Substitutions in a nanobody against a SnoaL-like domain-containing protein

The target was a SnoaL-like domain-containing protein with this sequence: MAEHPHAQLVRKGYEAFARGDMETLRGLMTSDCTQHVPGNHPLSGDYKGQDAIIGMYGRLAEETQGTMRAELMSLMVDGRGHVVAMHRFTADRNGKHLDENGCIVFRIVGDKATDLDECVEDIDRANEFWS

The starting nanobody, numbered sequentially along its chain, was: QVQLVESGGGLVQAGGSLRLSCAASGSTVSDFNMGWYRQAPGKQREVVATSRIGKSPTYADSVKGRFTISRDNDKNTVDLQMNNLKPEDTADYYCRAFKKSSGWLYDSYWGQGTQVTVSS

Computed backbone of the complex, before any changes:
């Protein structure tokens, strides 16, 4: 069975993230795309616009010194512009190791993402890791 | 291309000390962020200490106050001084050189490792 176009877009995004392909990622987002990072830590909050989002990914990579990985596990669609991407996130930082399931809820309009809302299994664990 | 060779591992009694050394060739250590990692049997590799260019060293909580990472640019080495060793420090220890490449990716180079065994 062929994968839904919205799921294909999100899969392409995870693949581009894995290889550090900024230009492909920019092409998948609207100019005013927003990503929300949950929790109460220095990296949490809203990142408005492509530059803020890409800059945040760079900060994640620097903070984890190139060890971060986001492994896509499954994709769910509603056919109306929402995609839920379940993933496993692993990284090392400041002598701590994070290995946690999470997801991003995407809003797709046309052929581009407008919102990425991240959810994590344990907000307290995320707060401790990123502090 | 940088190549890394670790040395200084061995068998030591608890409470003892070892100094691991990571010799680099092909490039100078001053051009890289450097780190020491360890992997015990059946466990994931974990960061022990990191020396980033222009930053203070960072350490895993389990080794703070006992381990010290240092650079020697004249010898082109990065050392890990390990004091007050405990059986839980038993692992293969690996040296890593890394720097940003493209986007948020890092080029990483690893040594082949040196084994440390701490007996009670």
């Amino acid at each position: 069975m062929a994968e839904h176009p919205h799921a294909q877009l999100v899969r392409k995004g995870y693949e581009a993230f894995a290889r550090g392909d900024m230009e492909t990622l920019r092409g998948l987002m609207t100019s005013d795309c927003t990503q929300h990072v949950p929790g109460n830590h220095p990296l949490s909050g809203d990142y408005k616009g492509q530059d803020a989002i890409i800059g945040m990914y760079g900060r994640l990579a620097e903070e984890t010194q190139g060890t971060m990985r986001a492994e896509l596990m499954s994709l769910m669609v509603d056919g109306r512009g929402h995609v839920v991407a379940m993933h496993r996130f692993t990284a090392d930082r400041n002598g701590k190791h994070l290995d946690e399931n999470g997801c991003i809820v995407f809003r797709i309009v046309g052929d581009k993402a407008t919102d990425l809302d991240e959810c994590v299994e344990d907000i307290d664990r995320a707060n401790e890791f990123w502090s | 291309q940088v190549q890394l060779v670790e040395s200084g591992g061995g068998l030591v009694q608890a409470g003892g000390s070892l100094r691991l050394s990571c010799a680099a060739s092909g490039s100078t250590v001053s051009d890289f962020n450097m780190g020491w990692y360890r992997q015990a049997p059946g466990k994931q590799r974990e960061v022990v200490a990191t020396s980033r260019i222009g930053k203070s060293p960072t350490y895993a909580d389990s080794v703070k106050g006992r381990f010290t990472i240092s650079r020697d640019n004249d010898k082109n080495t990065v050392d890990l001084q390990m004091n007050n060793l405990k059986p839980e420090d038993t692992a293969d220890y690996y040296c890593r050189a890394f720097k940003k490449s493209s986007g948020w990716l890092y080029d990483s180079y690893w040594g082949q490792g040196t084994q440390v065994t701490v007996s009670s």

Every structure and binding outcome here was predicted by modelling rather than measured.

On this prediction, T28A+W104F+L105G made binding stronger. In CDR3, W104 had lain against target F17, G20, M22, L25, Y57, A61 and M68. F104 kept this largely hydrophobic pocket, added target G58, and replaced a hydrogen bond to the F17 backbone with a backbone-to-backbone one to G20. G105 gave up leucine's packing on target R19, and binder D61 lost its salt bridge to target K96. Position 28 in CDR1 had no lasting contact. The smaller ring may have seated better, though no substitution was isolated. All three were carried forward.

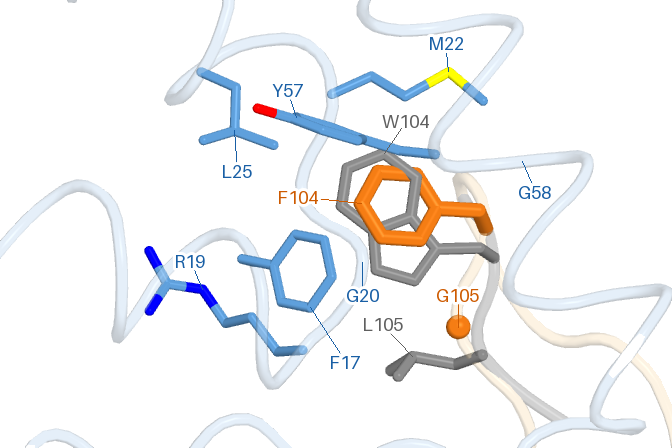
W104F and L105G near target F17, R19, G20, M22 and Y57, with old side chains gray, new ones orange and target residues blue. The close-ups each come from a single predicted structure, whose polar contacts are dashed; the text goes by what most predictions agree on, which may be fewer bonds.

The S56P+T58G+S102E substitutions were predicted to be neutral for affinity. CDR2 positions 56 and 58 held no stable contact before or after, and glutamate at CDR3 position 102 only brushed target R19 and G20, as serine had. The incumbent stayed.

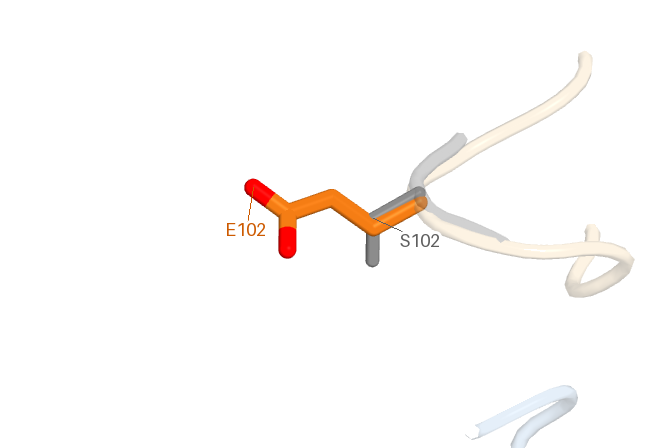
S102E, with no target residue close enough to draw.

After R96P+S102H+F104R, the binder likely bound far more loosely, and no reliable pose emerged. Besides changing peripheral position 102, the variant removed the CDR3 arginine that hydrogen-bonded to the target Q65 backbone and replaced the pocket's phenyl ring with a charged group. Either could have been costly, and proline also restricts the backbone.

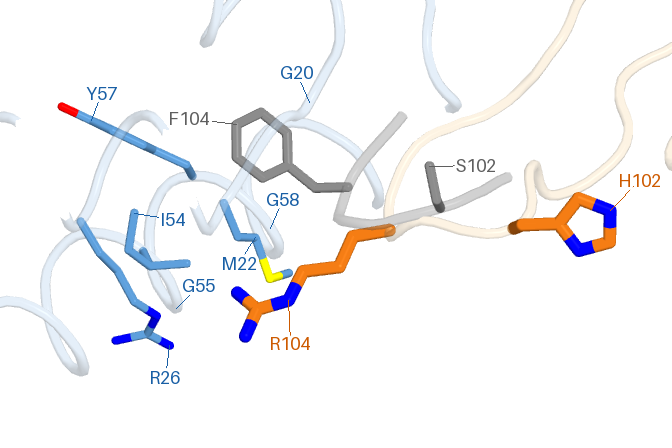
F104R and S102H laid onto the incumbent's pose, near target G20, M22, I54 and Y57.

With K100R+Y106N, predicted affinity fell sharply, and the binder could not be placed with confidence. In CDR3, K100 had formed a salt bridge with target E62, while Y106 lay on target A61, Q65 and G66. Arginine preserves the charge, so losing the broad aromatic face seemed the likelier cause.

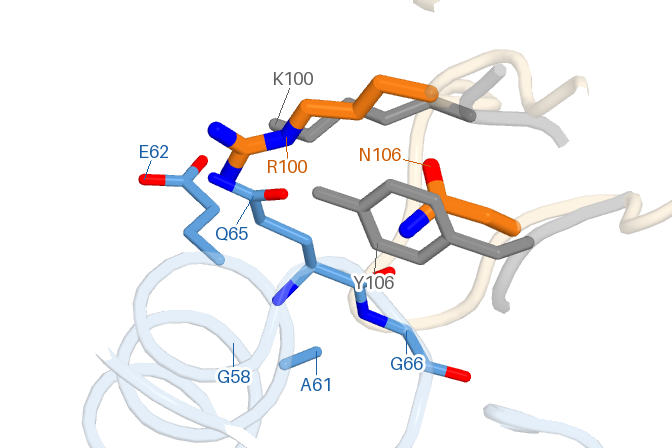
Y106N and K100R laid onto the incumbent's pose, near target A61, E62, Q65 and G66.

Modelled binding after T50V+G105R+Y106F was far worse than the incumbent's, with no dependable pose. Valine lacked the hydroxyl through which CDR2 T50 had hydrogen-bonded to target Q65, phenylalanine lacked the hydroxyl of Y106, and R105 put a long, positive side chain where glycine had skirted target R19 and G20. Their effects could not be separated.

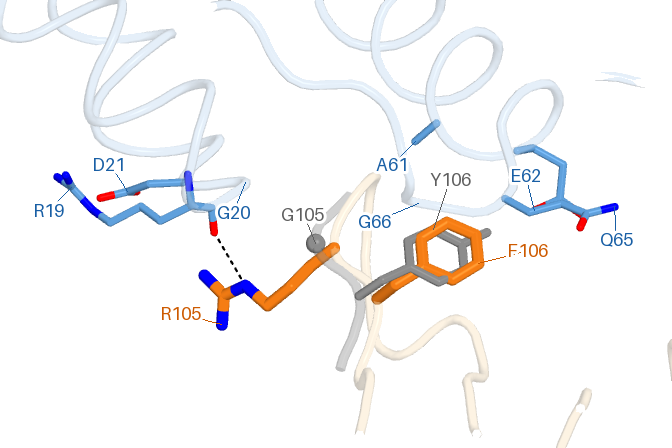
Y106F and G105R near target R19, G20, A61, E62 and Q65.

With S102R+F104V+Y106H in place, the target was predicted to be engaged far worse than by the incumbent. No convincing complex formed in the model. Position 102 had contributed little contact, but valine was probably too short for the pocket, and histidine offered a smaller, more polar ring to target A61, Q65 and G66.

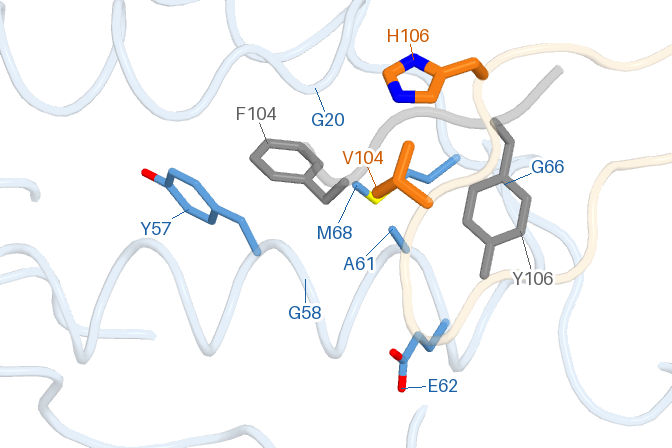
F104V and Y106H laid onto the incumbent's pose, near target G20, Y57, A61, G66 and M68.

By prediction, T58G+F98A made binding much stronger. In CDR3, F98 had packed against target Q65, which alanine only grazed. Binder N33 now packed on Q65 and hydrogen-bonded to it, and framework Y37 gained a hydrogen bond to target D92, while binder Q44 lost contact with target H97 and D99. The new CDR2 glycine sat lightly by target N94 and G95. Since T58G had appeared in a neutral variant, F98A was the likelier contributor, perhaps by making room for polar partners around Q65. This became the incumbent.

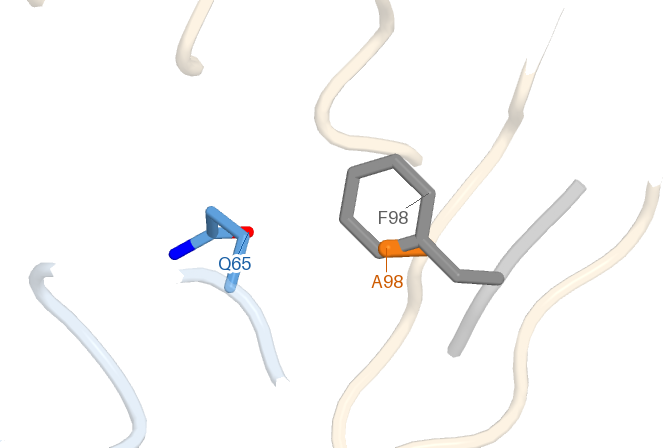
F98A beside target Q65.

The Y59F+G103R+F104H substitutions reduced computed affinity. H104 hydrogen-bonded to the backbone of target I54 and G58 but lost F17, G20, L25, A61 and M68, suggesting that a polar ring served the pocket poorly. CDR2 position 59 lost its backbone hydrogen bond to target N94, although binder R52 gained a bond to that residue. Arginine at CDR3 position 103 made only glancing contact, like the glycine before it.

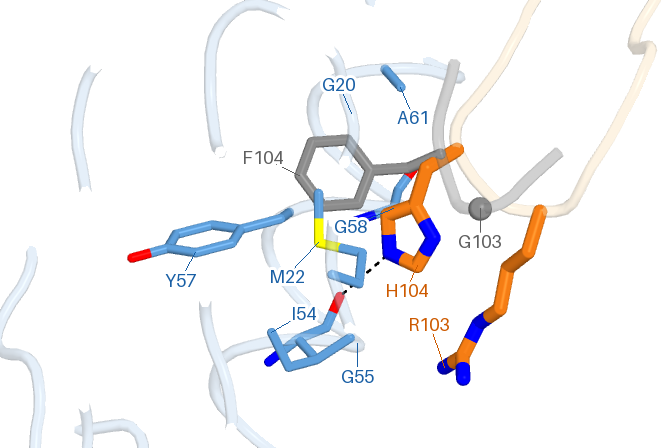
F104H and G103R near target G20, M22, I54, Y57 and G58.

After T50L+G103L, binding was likely much looser. Both leucines added packing where contact had been faint, L50 on target N94 and L103 on target M22 and G58. However, binder F104 lost target A61 and its backbone bond to G20, and binder Y37 lost its bond to target D92. The added bulk apparently displaced more useful interactions.

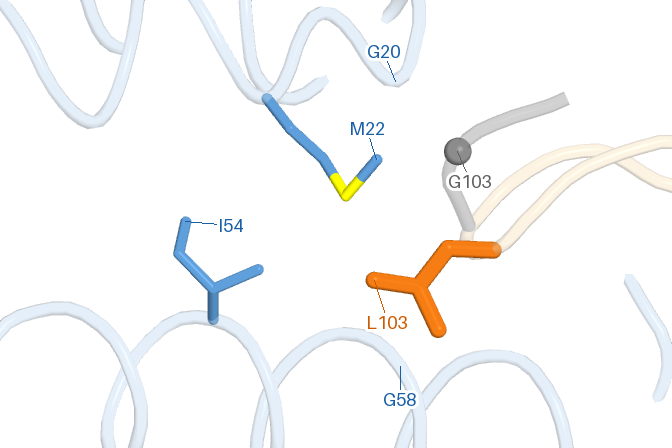
G103L near target G20, M22, I54 and G58.

In the case of G58T+S102R+S108E, affinity probably increased. In CDR3, S108 had had no consistent partner, whereas E108 formed a salt bridge with R69 on a target strand. The restored T58 packed on target N94, and R102 stayed marginal. Binder R52 exchanged packing on target E63 for a hydrogen bond to the E62 backbone, and binder Y106 lost its packing on E62. The new charge pair was a plausible but unisolated cause, and all three substitutions were kept.

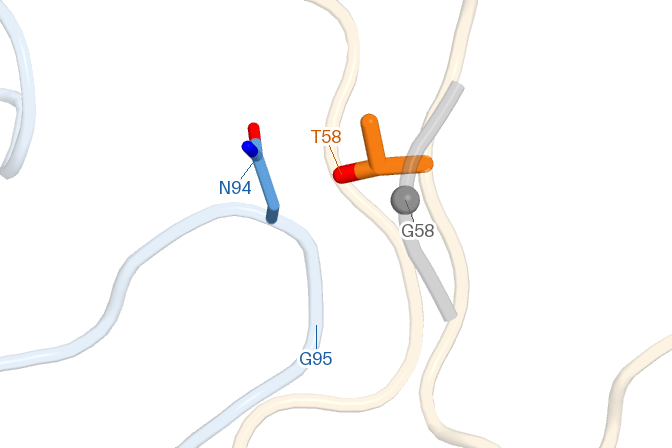
G58T beside target N94 and G95.

Predicted binding after R102S+G105T+Y106F was far worse than that of the incumbent. S102 lost a faint contact, while F106 kept tyrosine's partners and added target E62. T105 pressed on target G20, and neighboring binder F104 lost both its backbone bond to G20 and its contact with target M68. A side chain at 105 may have disturbed the loop, though the missing tyrosine hydroxyl could also have mattered.

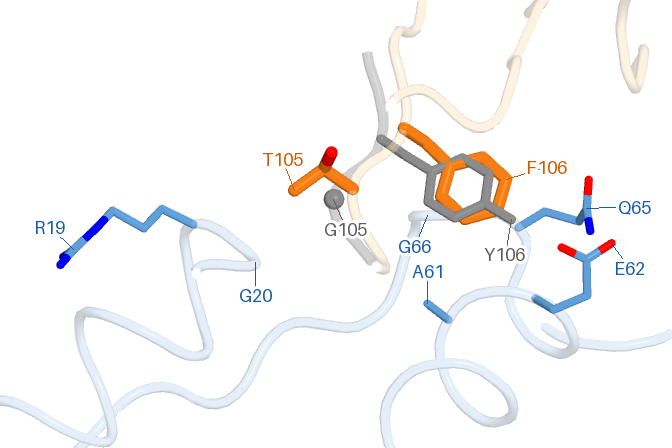
Y106F and G105T near target R19, G20, A61, Q65 and G66.

With T58A+R102H+Y106W in place, the modelled binder engaged the target about as well as the incumbent, which was retained. A58 still packed on target N94, H102 remained at the fringe, and W106 covered target A61, Q65 and G66 as tyrosine had, plus E62. This surface seemed to accept a larger aromatic ring.

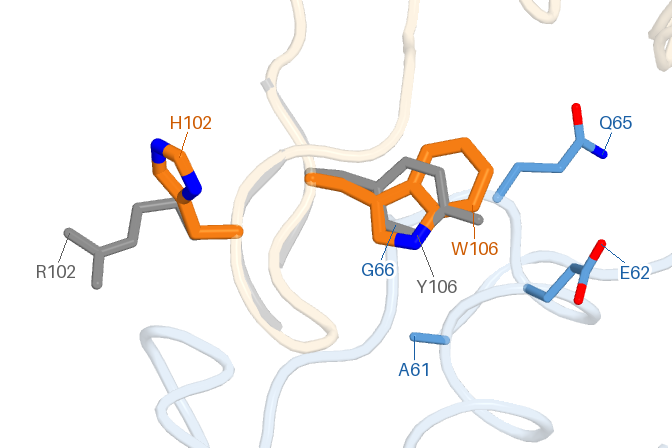
Y106W and R102H near target A61, E62, Q65 and G66.

On this prediction, K100N+G103L made binding much weaker, leaving no trustworthy pose. Neutral asparagine could not reproduce lysine's salt bridge to target E62, and leucine again replaced the glycine lying by target G20 and M22. Lost charge pairing and crowding were both plausible causes.

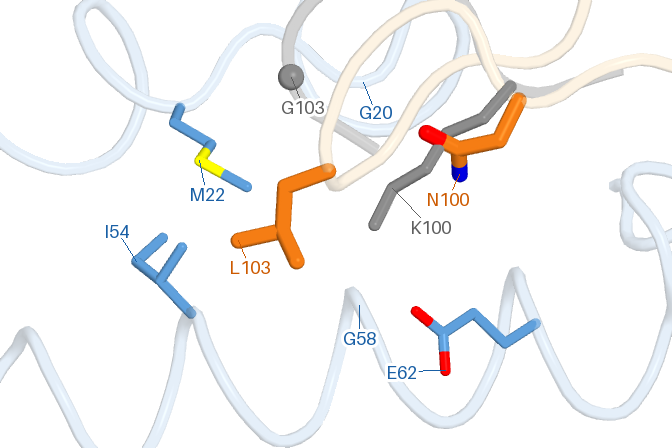
G103L and K100N laid onto the incumbent's pose, near target G20, M22, G58 and E62.

The Y59L+F104H substitutions greatly reduced predicted affinity. Position 59 stayed in slight contact with target N94 and G95. H104 kept the backbone bond to target G20 and again bonded to the I54 and G58 backbone, yet lost F17, L25, A61 and M68. Once more, polar bonds did not appear to repay the lost hydrophobic packing.

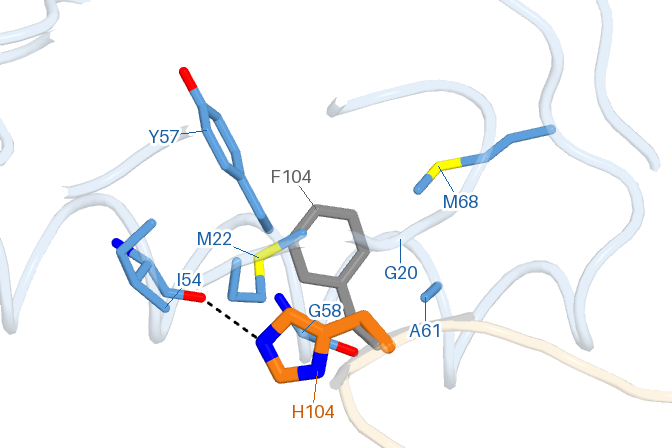
F104H near target G20, M22, I54, Y57, A61 and M68.

After G103R+G105L, the binder likely held the target far more loosely. R103 scarcely reached target M22, and L105 packed on target R19 and G20. Between them, the unchanged F104 lost target F17, A61 and its backbone bond to G20. This suggested that the flanking glycines supplied the room or backbone freedom needed to seat the ring.

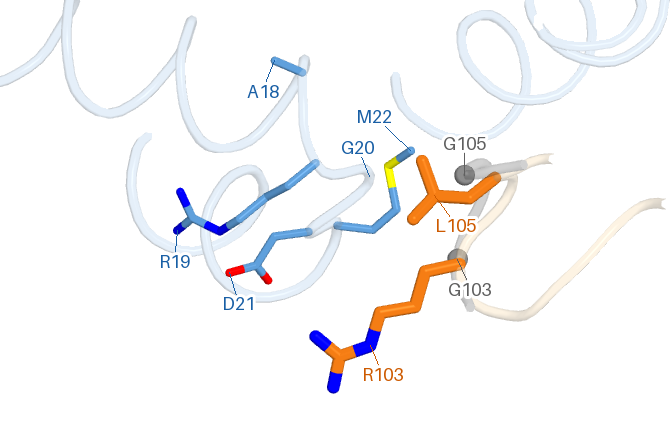
G105L and G103R near target R19, G20, D21 and M22.

With R52Y+R96H+Y106L, expected affinity dropped steeply, and the binder moved to a different pose. R52 in CDR2 and R96 had hydrogen-bonded to the backbone of target E62 and Q65, respectively. Y52 instead met target T30, D111 and K112, H96 had no regular partner, and L106 lay on target R107 and V109. Removing both arginines and the aromatic ring together probably left too little to hold the original site.

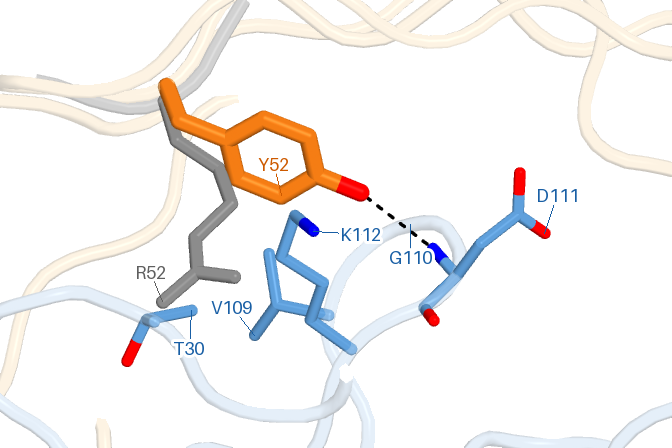
R52Y near target T30, D111 and K112, with the old binder laid onto the new pose.

Computed binding after T58N+A98F+F104L was far worse than the incumbent's. Leucine, though hydrophobic, kept only target G20, M22 and Y57 in the pocket. F98 returned to target Q65, N58 loosened the contact with target N94, and binder R52 lost its bond to the target E62 backbone. New framework contacts, from binder E46 to target H97 and binder V47 to target D92, evidently did not compensate.

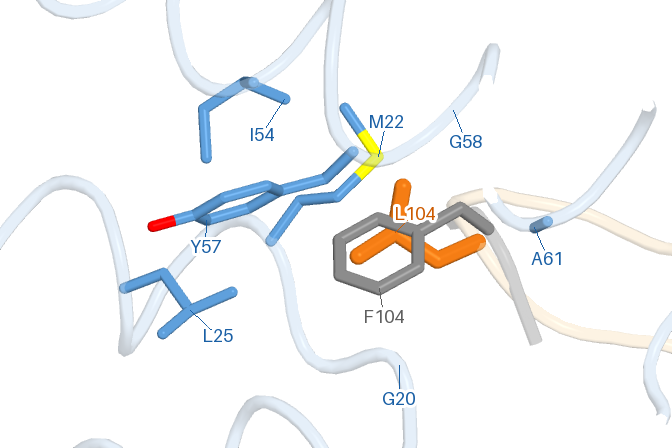
F104L near target G20, M22, L25, Y57 and A61.

With A98I+Y106H in place, the target was predicted to be engaged far less well, and no pose was credible. Isoleucine put branched bulk where alanine had just reached target Q65, and histidine shrank the ring covering target A61, Q65 and G66. Either could have been responsible.

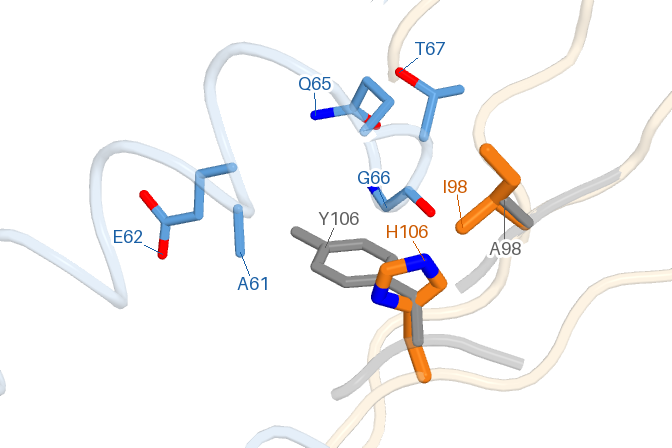
Y106H and A98I laid onto the incumbent's pose, near target A61, E62, Q65 and G66.

The best design overall carried T28A+F98A+S102R+W104F+L105G+S108E. It had a confidently modelled interface and was predicted to bind far better than the starting nanobody.

Its sequence was: QVQLVESGGGLVQAGGSLRLSCAASGSAVSDFNMGWYRQAPGKQREVVATSRIGKSPTYADSVKGRFTISRDNDKNTVDLQMNNLKPEDTADYYCRAAKKSRGFGYDEYWGQGTQVTVSS

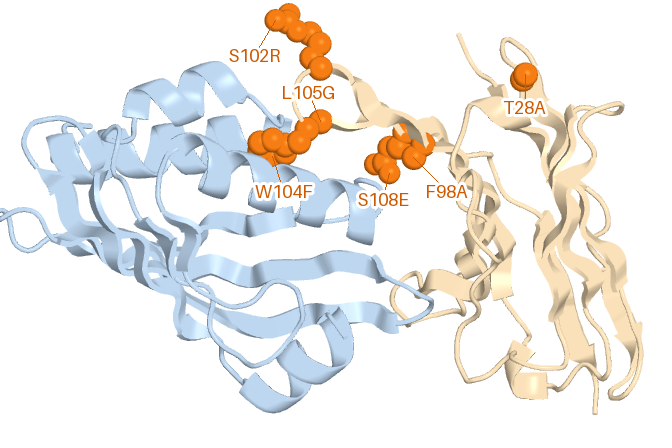
The final complex, with the target pale blue, the binder pale orange and side chains that differ from the start as orange spheres.

The predictions favored an interface centered on CDR3, with phenylalanine at 104 filling the target pocket around F17, M22, L25, Y57, A61 and M68 and bonding through its backbone to G20. They favored glycine on both sides, at 103 and 105, and tyrosine or tryptophan at 106 over target A61, Q65 and G66. Around target Q65, the preferred arrangement was a small alanine at 98, with binder N33 and R52 packing alongside and R96 bonding to the target backbone. Binder R52 also bonded to the target E62 backbone, and charges were matched by K100 against target E62 and E108 against target R69. Binder V47 and T58 added packing on target D92, N94 and G95, while positions 58 and 102 appeared tolerant of change.

The predictions disfavored variants with polar, charged or aliphatic residues at 104, side chains at 103 or 105, renewed bulk at 98, rings smaller than tyrosine or no ring at 106, and replacement of T50, R52, Y59, R96 or K100. Extra contacts were no gain when they came with a poorly seated F104. Because every variant combined substitutions, these preferences remained inferences from recurring patterns.